# An antibody Fv against a GCN5 family acetyltransferase

The starting design is an antibody Fv that sits across helices and loops of a GCN5 family acetyltransferase from Enterobacterales. All structures and binding outcomes here are computed predictions, not laboratory measurements.

Target: MQIRPGHESDRPFLRTLYLHARKASWTWVTDPDWRLEDFDAATRDETLWVAEIEGHRAGFASVWDNDNFLHNLFVDPRWQGQGVGSALLAHVQRTFTSTGSLKCLVQNTRALAFYQHHGWHTEARGFSPEGEYWLMHYRLP

Starting design: VH: QVQLQQSGADLVRPGASVKLSCTASGFTITNYYMHWVKQRPEQGLEWIGRIYLKEGSTKYAPKFQDKATLTADTSSNTAYLQLSSLTSEDTAVYYCGRISASSSWGQGTTLTVSS VL: DIVMTQSQKLMSTSVGDRVSITCKASQIIGLGVAWYQQKPGQSPKPLIYLLDLRKTGVPDRFTGSGSGTDFTLTINNVQSDDLADYFCLQILEDPLTFGAGTKLELK

A model of the two together, with the target as the first chain:
Amino acid sequence: MQIRPGHESDRPFLRTLYLHARKASWTWVTDPDWRLEDFDAATRDETLWVAEIEGHRAGFASVWDNDNFLHNLFVDPRWQGQGVGSALLAHVQRTFTSTGSLKCLVQNTRALAFYQHHGWHTEARGFSPEGEYWLMHYRLP
Amino acid sequence: QVQLQQSGADLVRPGASVKLSCTASGFTITNYYMHWVKQRPEQGLEWIGRIYLKEGSTKYAPKFQDKATLTADTSSNTAYLQLSSLTSEDTAVYYCGRISASSSWGQGTTLTVSS
Amino acid sequence: DIVMTQSQKLMSTSVGDRVSITCKASQIIGLGVAWYQQKPGQSPKPLIYLLDLRKTGVPDRFTGSGSGTDFTLTINNVQSDDLADYFCLQILEDPLTFGAGTKLELK
């Protein structure tokens, strides 16, 4: 498995993954009007990291580097259980220059447990169109 | 309700131009890719192109690059397909629509090019 | 351009049967396939999006599956209302491209 920088040639696939992964796993969001074009807005001016397994794109992360903010982390459901999420997260954590942050939807209890297992902890609560979220921090070792 | 209402059937002469319309209700067209598709009997469905006003972009299939022009009017929530230098090969049904999980297509506009 | 091939132009079936309509892409497209239904005089109706996501209101007897380049629309317990043309569409890369269609008719 390799983690590499994202390229423009990845964007067609990443648009499909961003929509498919949210639709498949964020079941508490009722009747969302999610579009392929949402990916471009959601990742504008962010750094993309792509996970590959045997030449297949298996997941991605997007980071707002200026704030050490992990904005998106999604794994293709067909590659789940193979450490893709952990590899992406570890890579992103190594890029942080100070305390990292992310927002994790409160209802996404699996993701919350995942981030806590990897050294993230909850700091505050907020609201988004997709629901209430935890603001989480990762302090550099 | 998301709906797309297309302009009525049109009969035009070869060499002319035509502008087909597609008016949306229940959503704002500036926030979506608006696609156009051509359908002829026995030739199937062909993608013409898309317009996305939020980012000011249009894309065309190479076959339609010199045939079609996509525009839109945000005040009337209407997308347009202009076809130029019409020939009998342009006789078809033309659909506008969104291509997504919540896909909707208009009812189609029949264009007949005949001398 | 990515070519989408539906090798069967016509399939005959009976009410209650299970039917599999196939589509092959000329290159790997992964999740980037959709399925549409069209009846005479009507616009195409979406069924399946991004491989296997069923559009709201489509009966669960319609399922999408496949991987890489090989994709299948399966109709379980075929009803008379399912007699139509079925098209695959790739939405991964421009230009978007359709299969030529498979007509489903009664034996």

Numbering is sequential along each chain. Light L31, Y49, L50, L53 and L92 cover a helical surface between target P12 and K23, while heavy N31, Y32 and Y33 meet target D33, R35 and E37. Each round modifies the working design, the best so far.

## Contacts across both chains

Problem 1. Light I91, in CDR-L3, grazes target L36. What does I91T do?

Solution. It is predicted to destabilize the complex greatly, leaving no reliable pose. So light a contact hardly explains this; isoleucine may support the antibody's own loops.

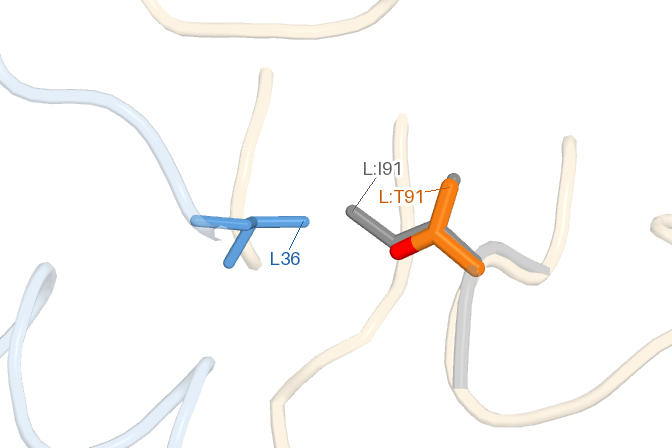
Light I91T overlaid on the earlier pose near target L36, with the old side chain gray, the new orange and target residues blue. Only one of the repeated predictions is pictured each time, with dashes for its possible hydrogen bonds; the text goes by what most predictions agree on, which may be fewer bonds.

Problem 2. Heavy Y33 contacts target E37, light L50 rests on target T16, L19 and H20, and light I91 brushes target L36. How do heavy Y33Q, light L50M and light I91Y fare together?

Solution. They come out far behind in the prediction. No dependable pose emerges, and no single replacement can be blamed.

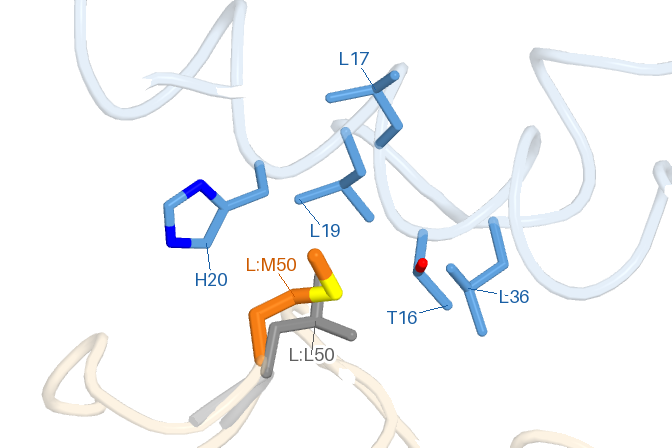
Light L50M overlaid on the earlier pose near target T16, L19 and H20.

Problem 3. Heavy E55, in CDR-H2, has no consistent target contact. What follows from E55L?

Solution. Predicted binding diminishes sharply, and the Fv's placement becomes uncertain. The contacts do not explain why.

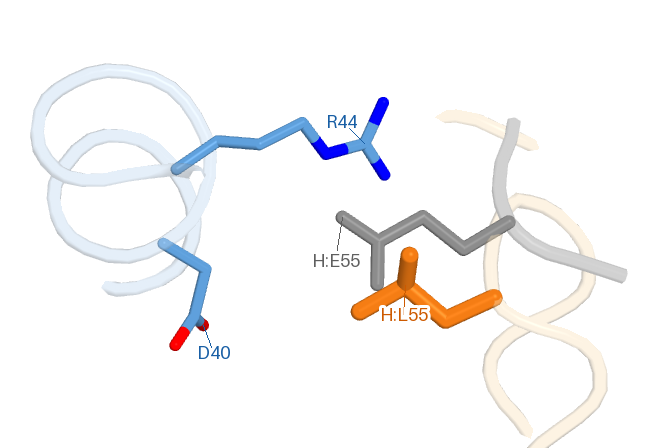
Heavy E55L with target D40 and R44.

Problem 4. Light L53, in CDR-L2, lies against target H20 and K23. What happens with L53E?

Solution. The variant falls far behind in the prediction, without a settled pose. Glutamate could pair with lysine, but nonpolar contact with the histidine ring and lysine's carbon chain probably matters more.

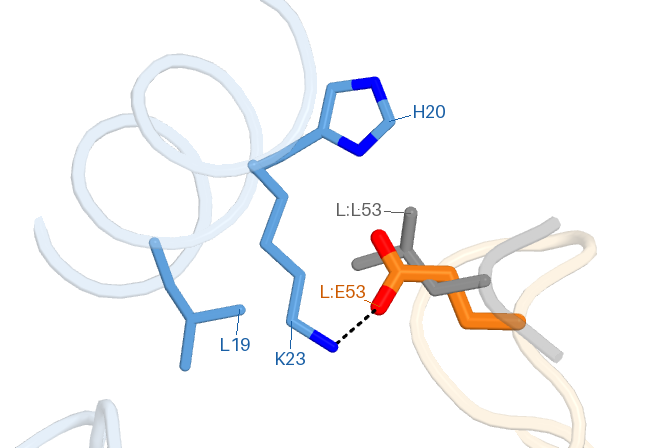
Light L53E with target L19, H20 and K23.

Problem 5. Heavy Y33, in CDR-H1, leans on target E37 and shares a backbone hydrogen bond with it. How does Y33N fare?

Solution. A large destabilization is predicted, and the pose is unresolved. Asparagine probably cannot supply the ring's broad packing surface.

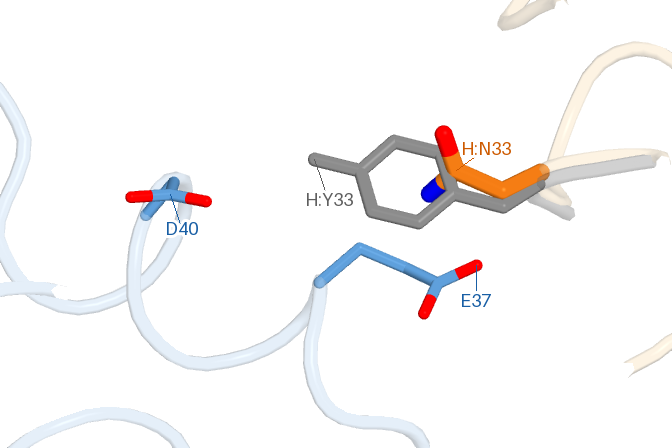
Heavy Y33N overlaid on the earlier pose near target E37 and D40.

## CDR-H3 and the CDR-L2 region

Problem 6. Heavy A101, in CDR-H3, lacks a steady target contact, while framework residue light Y49 touches target L19. What do heavy A101L and light Y49F do?

Solution. The pair is predicted to boost binding and enters the working design. Heavy L101 reaches target L19 and K23, light F49 meets target L19 and L36, and light L50 also gains target L36. Broader hydrophobic packing is the likely reason, though neither replacement is tested alone.

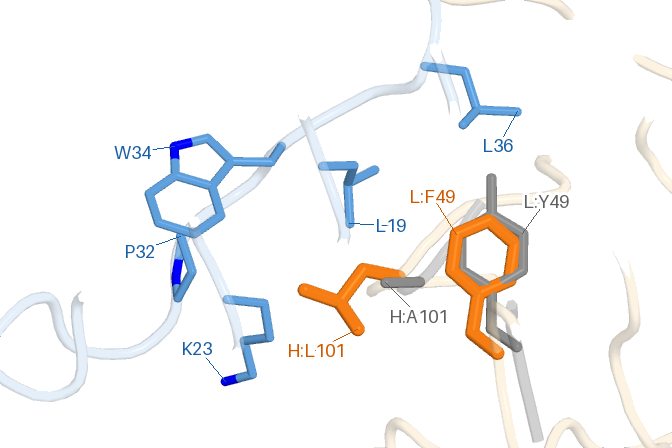
Heavy A101L and light Y49F with target L19, K23 and L36.

Problem 7. Heavy S100, in CDR-H3, just reaches target W34. What is the effect of S100Y?

Solution. It is predicted to diminish binding severely. No clear pose results, perhaps because a ring is too bulky here.

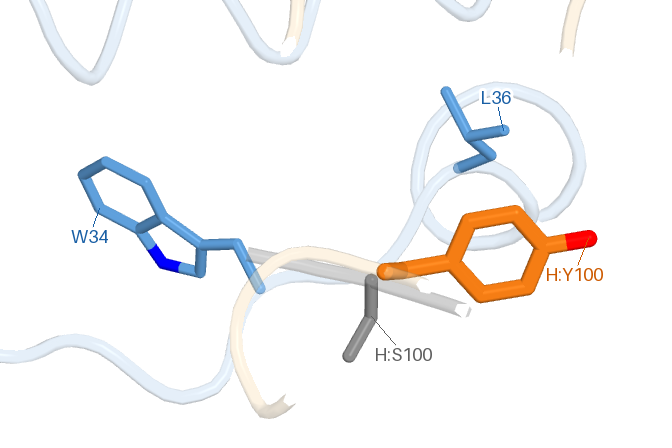
Heavy S100Y with target W34 and L36.

Problem 8. Light L53 still rests against target H20 and K23. How does the uncharged L53Q compare?

Solution. The prediction puts it far behind, with no trustworthy pose. Since glutamine and glutamate both suffer, lost hydrophobic contact is a likelier cause than charge alone.

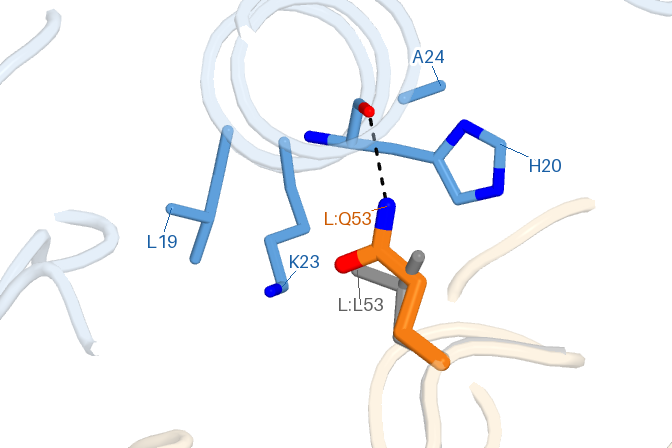
Light L53Q with target H20, K23 and A24.

Problem 9. Heavy L101 contacts target L19 and K23, and light L53 contacts target H20 and K23. What comes of heavy L101A with light L53I?

Solution. The modelled complex is strongly destabilized and its arrangement uncertain. Alanine presumably gives up leucine's reach, and isoleucine's branching may fit poorly, but this round cannot separate them.

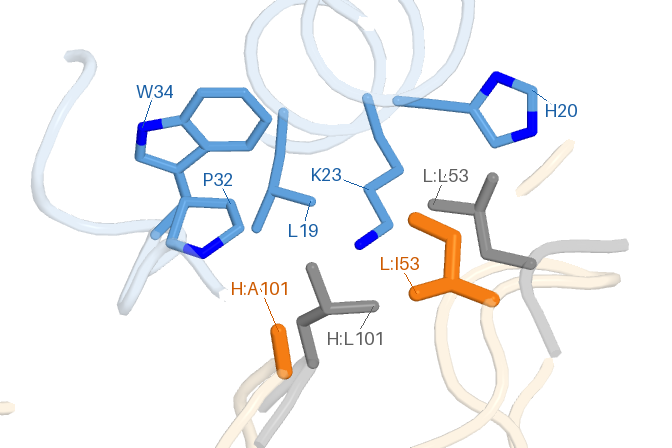
Light L53I and heavy L101A with target L19, H20 and K23.

Problem 10. Heavy Y33 meets target E37, light D52 hydrogen-bonds to target H20, and light L53 touches target H20 and K23. What do heavy Y33R, light D52S and light L53W do?

Solution. They come out behind in the prediction, in a different pose. Heavy R33 touches target D45, with a salt bridge to target D65 and a backbone hydrogen bond to target N66. Light S52 meets target S128, and light W53 meets target F69 and K103. These contacts apparently do not make up for the original ones.

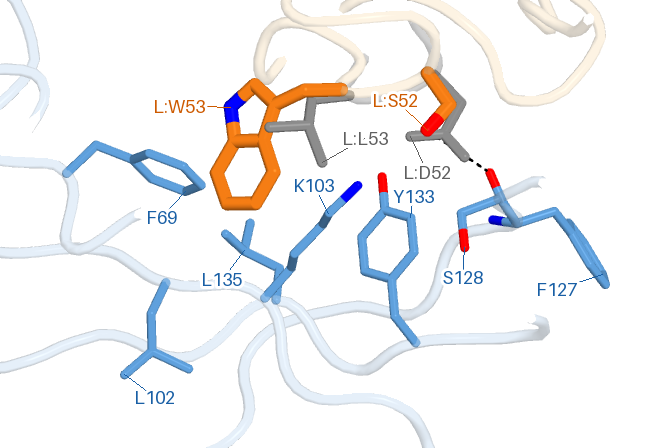
Light L53W and D52S near target F69, K103 and S128, with the old binder overlaid on the new pose.

Problem 11. Light L53 touches target H20 and K23, the latter now shared with heavy L101. How does light L53E fare in this setting?

Solution. Again it is predicted to diminish binding greatly, with no reliable placement. The packing added in round 6 does not seem to make this leucine dispensable.

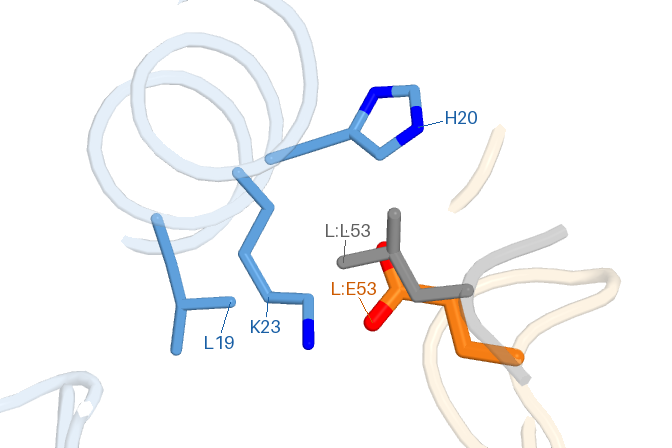
Light L53E with target L19, H20 and K23.

Problem 12. Heavy S100 skims target W34, and light F49 contacts target L19 and L36. What follows from heavy S100E with light F49Y?

Solution. This pair lands far behind in the prediction and yields no firm pose. A charge beside the tryptophan may be costly, although its effect is not isolated.

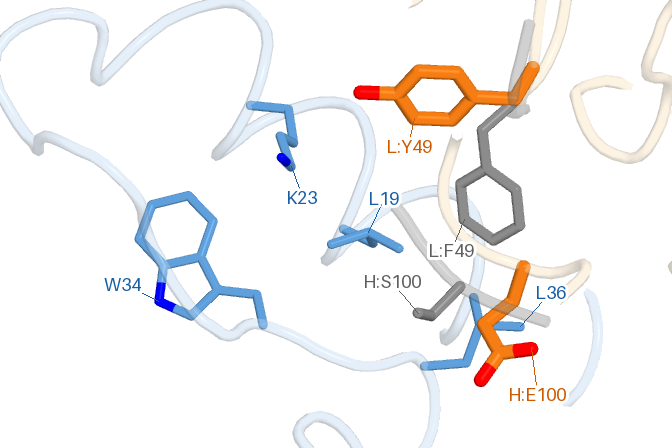
Heavy S100E and light F49Y with target L19, W34 and L36.

Problem 13. Light L50, in CDR-L2, nestles among target T16, L19, H20 and L36, with a backbone hydrogen bond to that histidine. What does L50M do alone?

Solution. It is predicted to destabilize the complex greatly, leaving the pose in doubt. Methionine is also hydrophobic, so leucine's compact, branched shape probably matters.

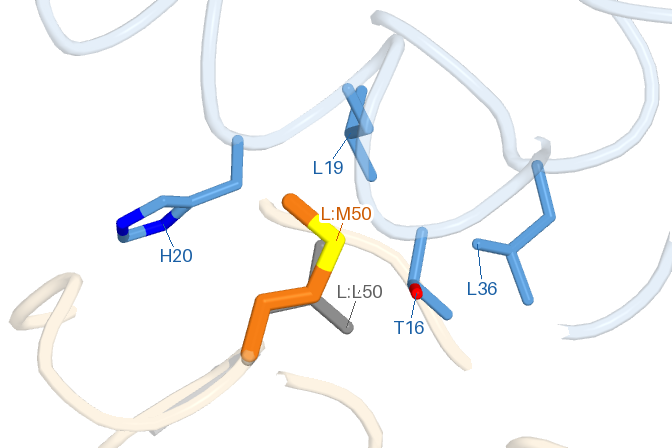
Light L50M with target T16, L19, H20 and L36.

## Around the target's acidic loop and adjoining helices

Problem 14. Heavy S102, in CDR-H3, hydrogen-bonds to target D33. What happens with S102R?

Solution. A large boost in binding is predicted, and the working design takes the replacement. Heavy R102 lies against target D31 and D33, forming a salt bridge with the former. Heavy L101 also gains target P32, and light E93 gains target P12. A long, positive side chain likely suits this acidic loop.

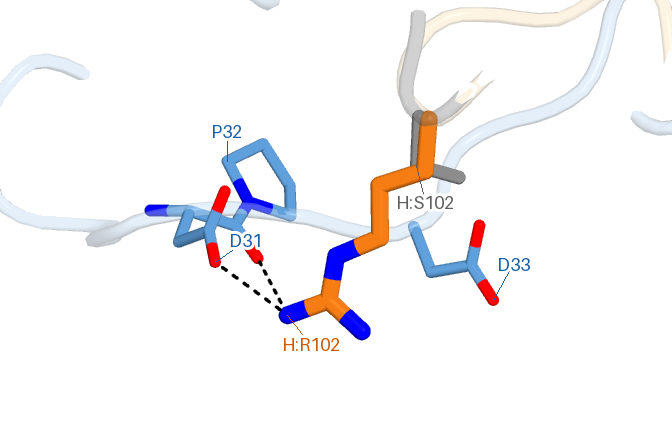
Heavy S102R with target D31, P32 and D33.

Problem 15. Heavy N31 has a backbone hydrogen bond with target R35, light F49 touches target L19 and L36, and light K55 has no lasting target contact. How do heavy N31D, light F49Y and light K55H fare?

Solution. They come out ahead in the prediction, and all are carried forward. Heavy D31 keeps the backbone bond, light Y49 retains only target L19, and light H55 still lacks a steady partner. The contacts do not explain the gain, though aspartate may complement target R35 electrostatically. Phenylalanine at light 49 appears dispensable.

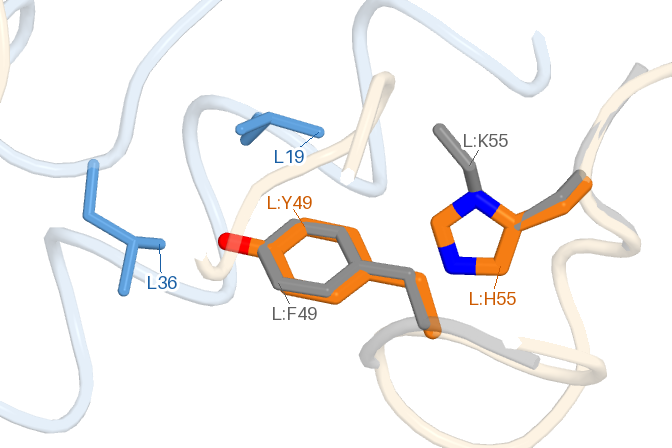
Light F49Y and K55H with target L19 and L36.

Problem 16. Heavy R98, in CDR-H3, forms a salt bridge with target D33. Light L31, in CDR-L1, contacts target T16, L17, H20 and R78, while light T56 grazes target D31. What do heavy R98F, light L31E and light T56N do?

Solution. Predicted binding diminishes steeply, and the pose shifts. Heavy F98 and light N56 hold no steady target contact, while light E31 hydrogen-bonds to target H20. Heavy Y32 loses its packing against target D33, and heavy L101 loses target L19. New hydrogen bonds join heavy Y32 to target R35 and heavy H35 to target E37, but the lost salt bridge and packing probably outweigh them.

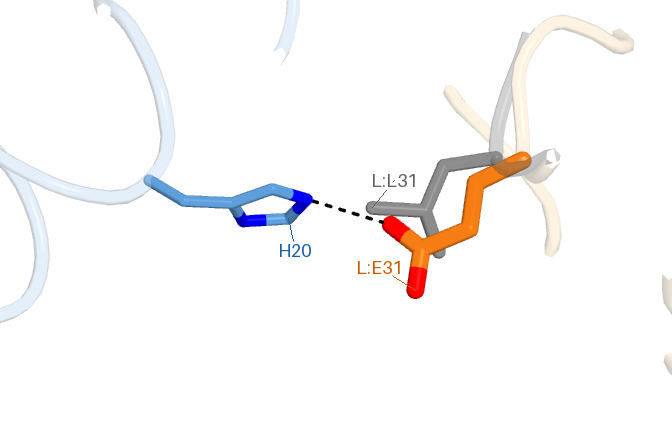
Light L31E near target H20, with the old binder overlaid on the new pose.

## The whole interface

The best design comes from round 15 and is far ahead of the start in the prediction. It carries heavy N31D, A101L and S102R plus light K55H, with light 49 back at tyrosine.

Final design: VH: QVQLQQSGADLVRPGASVKLSCTASGFTITDYYMHWVKQRPEQGLEWIGRIYLKEGSTKYAPKFQDKATLTADTSSNTAYLQLSSLTSEDTAVYYCGRISLRSSWGQGTTLTVSS VL: DIVMTQSQKLMSTSVGDRVSITCKASQIIGLGVAWYQQKPGQSPKPLIYLLDLRHTGVPDRFTGSGSGTDFTLTINNVQSDDLADYFCLQILEDPLTFGAGTKLELK

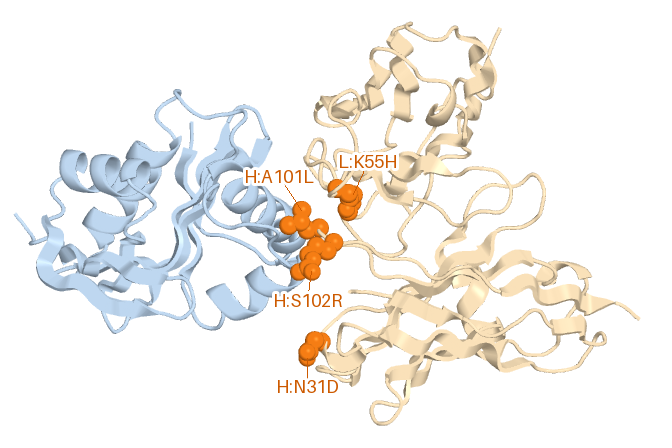
The final complex, with the target pale blue, the binder pale orange and side chains that differ from the start as orange spheres.

On the target's helical surface, the predictions favor nonpolar side chains: leucines at light 31, 50, 53 and 92 and heavy 101, with an aromatic ring at light 49. Single replacements support light L50 and L53 most directly. Light D52 adds a hydrogen bond to target H20.

At the acidic loop, they favor arginines at heavy 98 and 102, both of which form salt bridges with target D33 in the final model. Nearby, the rings of heavy Y32 and Y33 cover target D33, R35 and E37.

The predictions argue against polar side chains at light 53, methionine at light 50, bulk at heavy 100 and removing the ring at heavy 33. They also favor keeping light I91 and heavy E55, despite their scant contact with the target.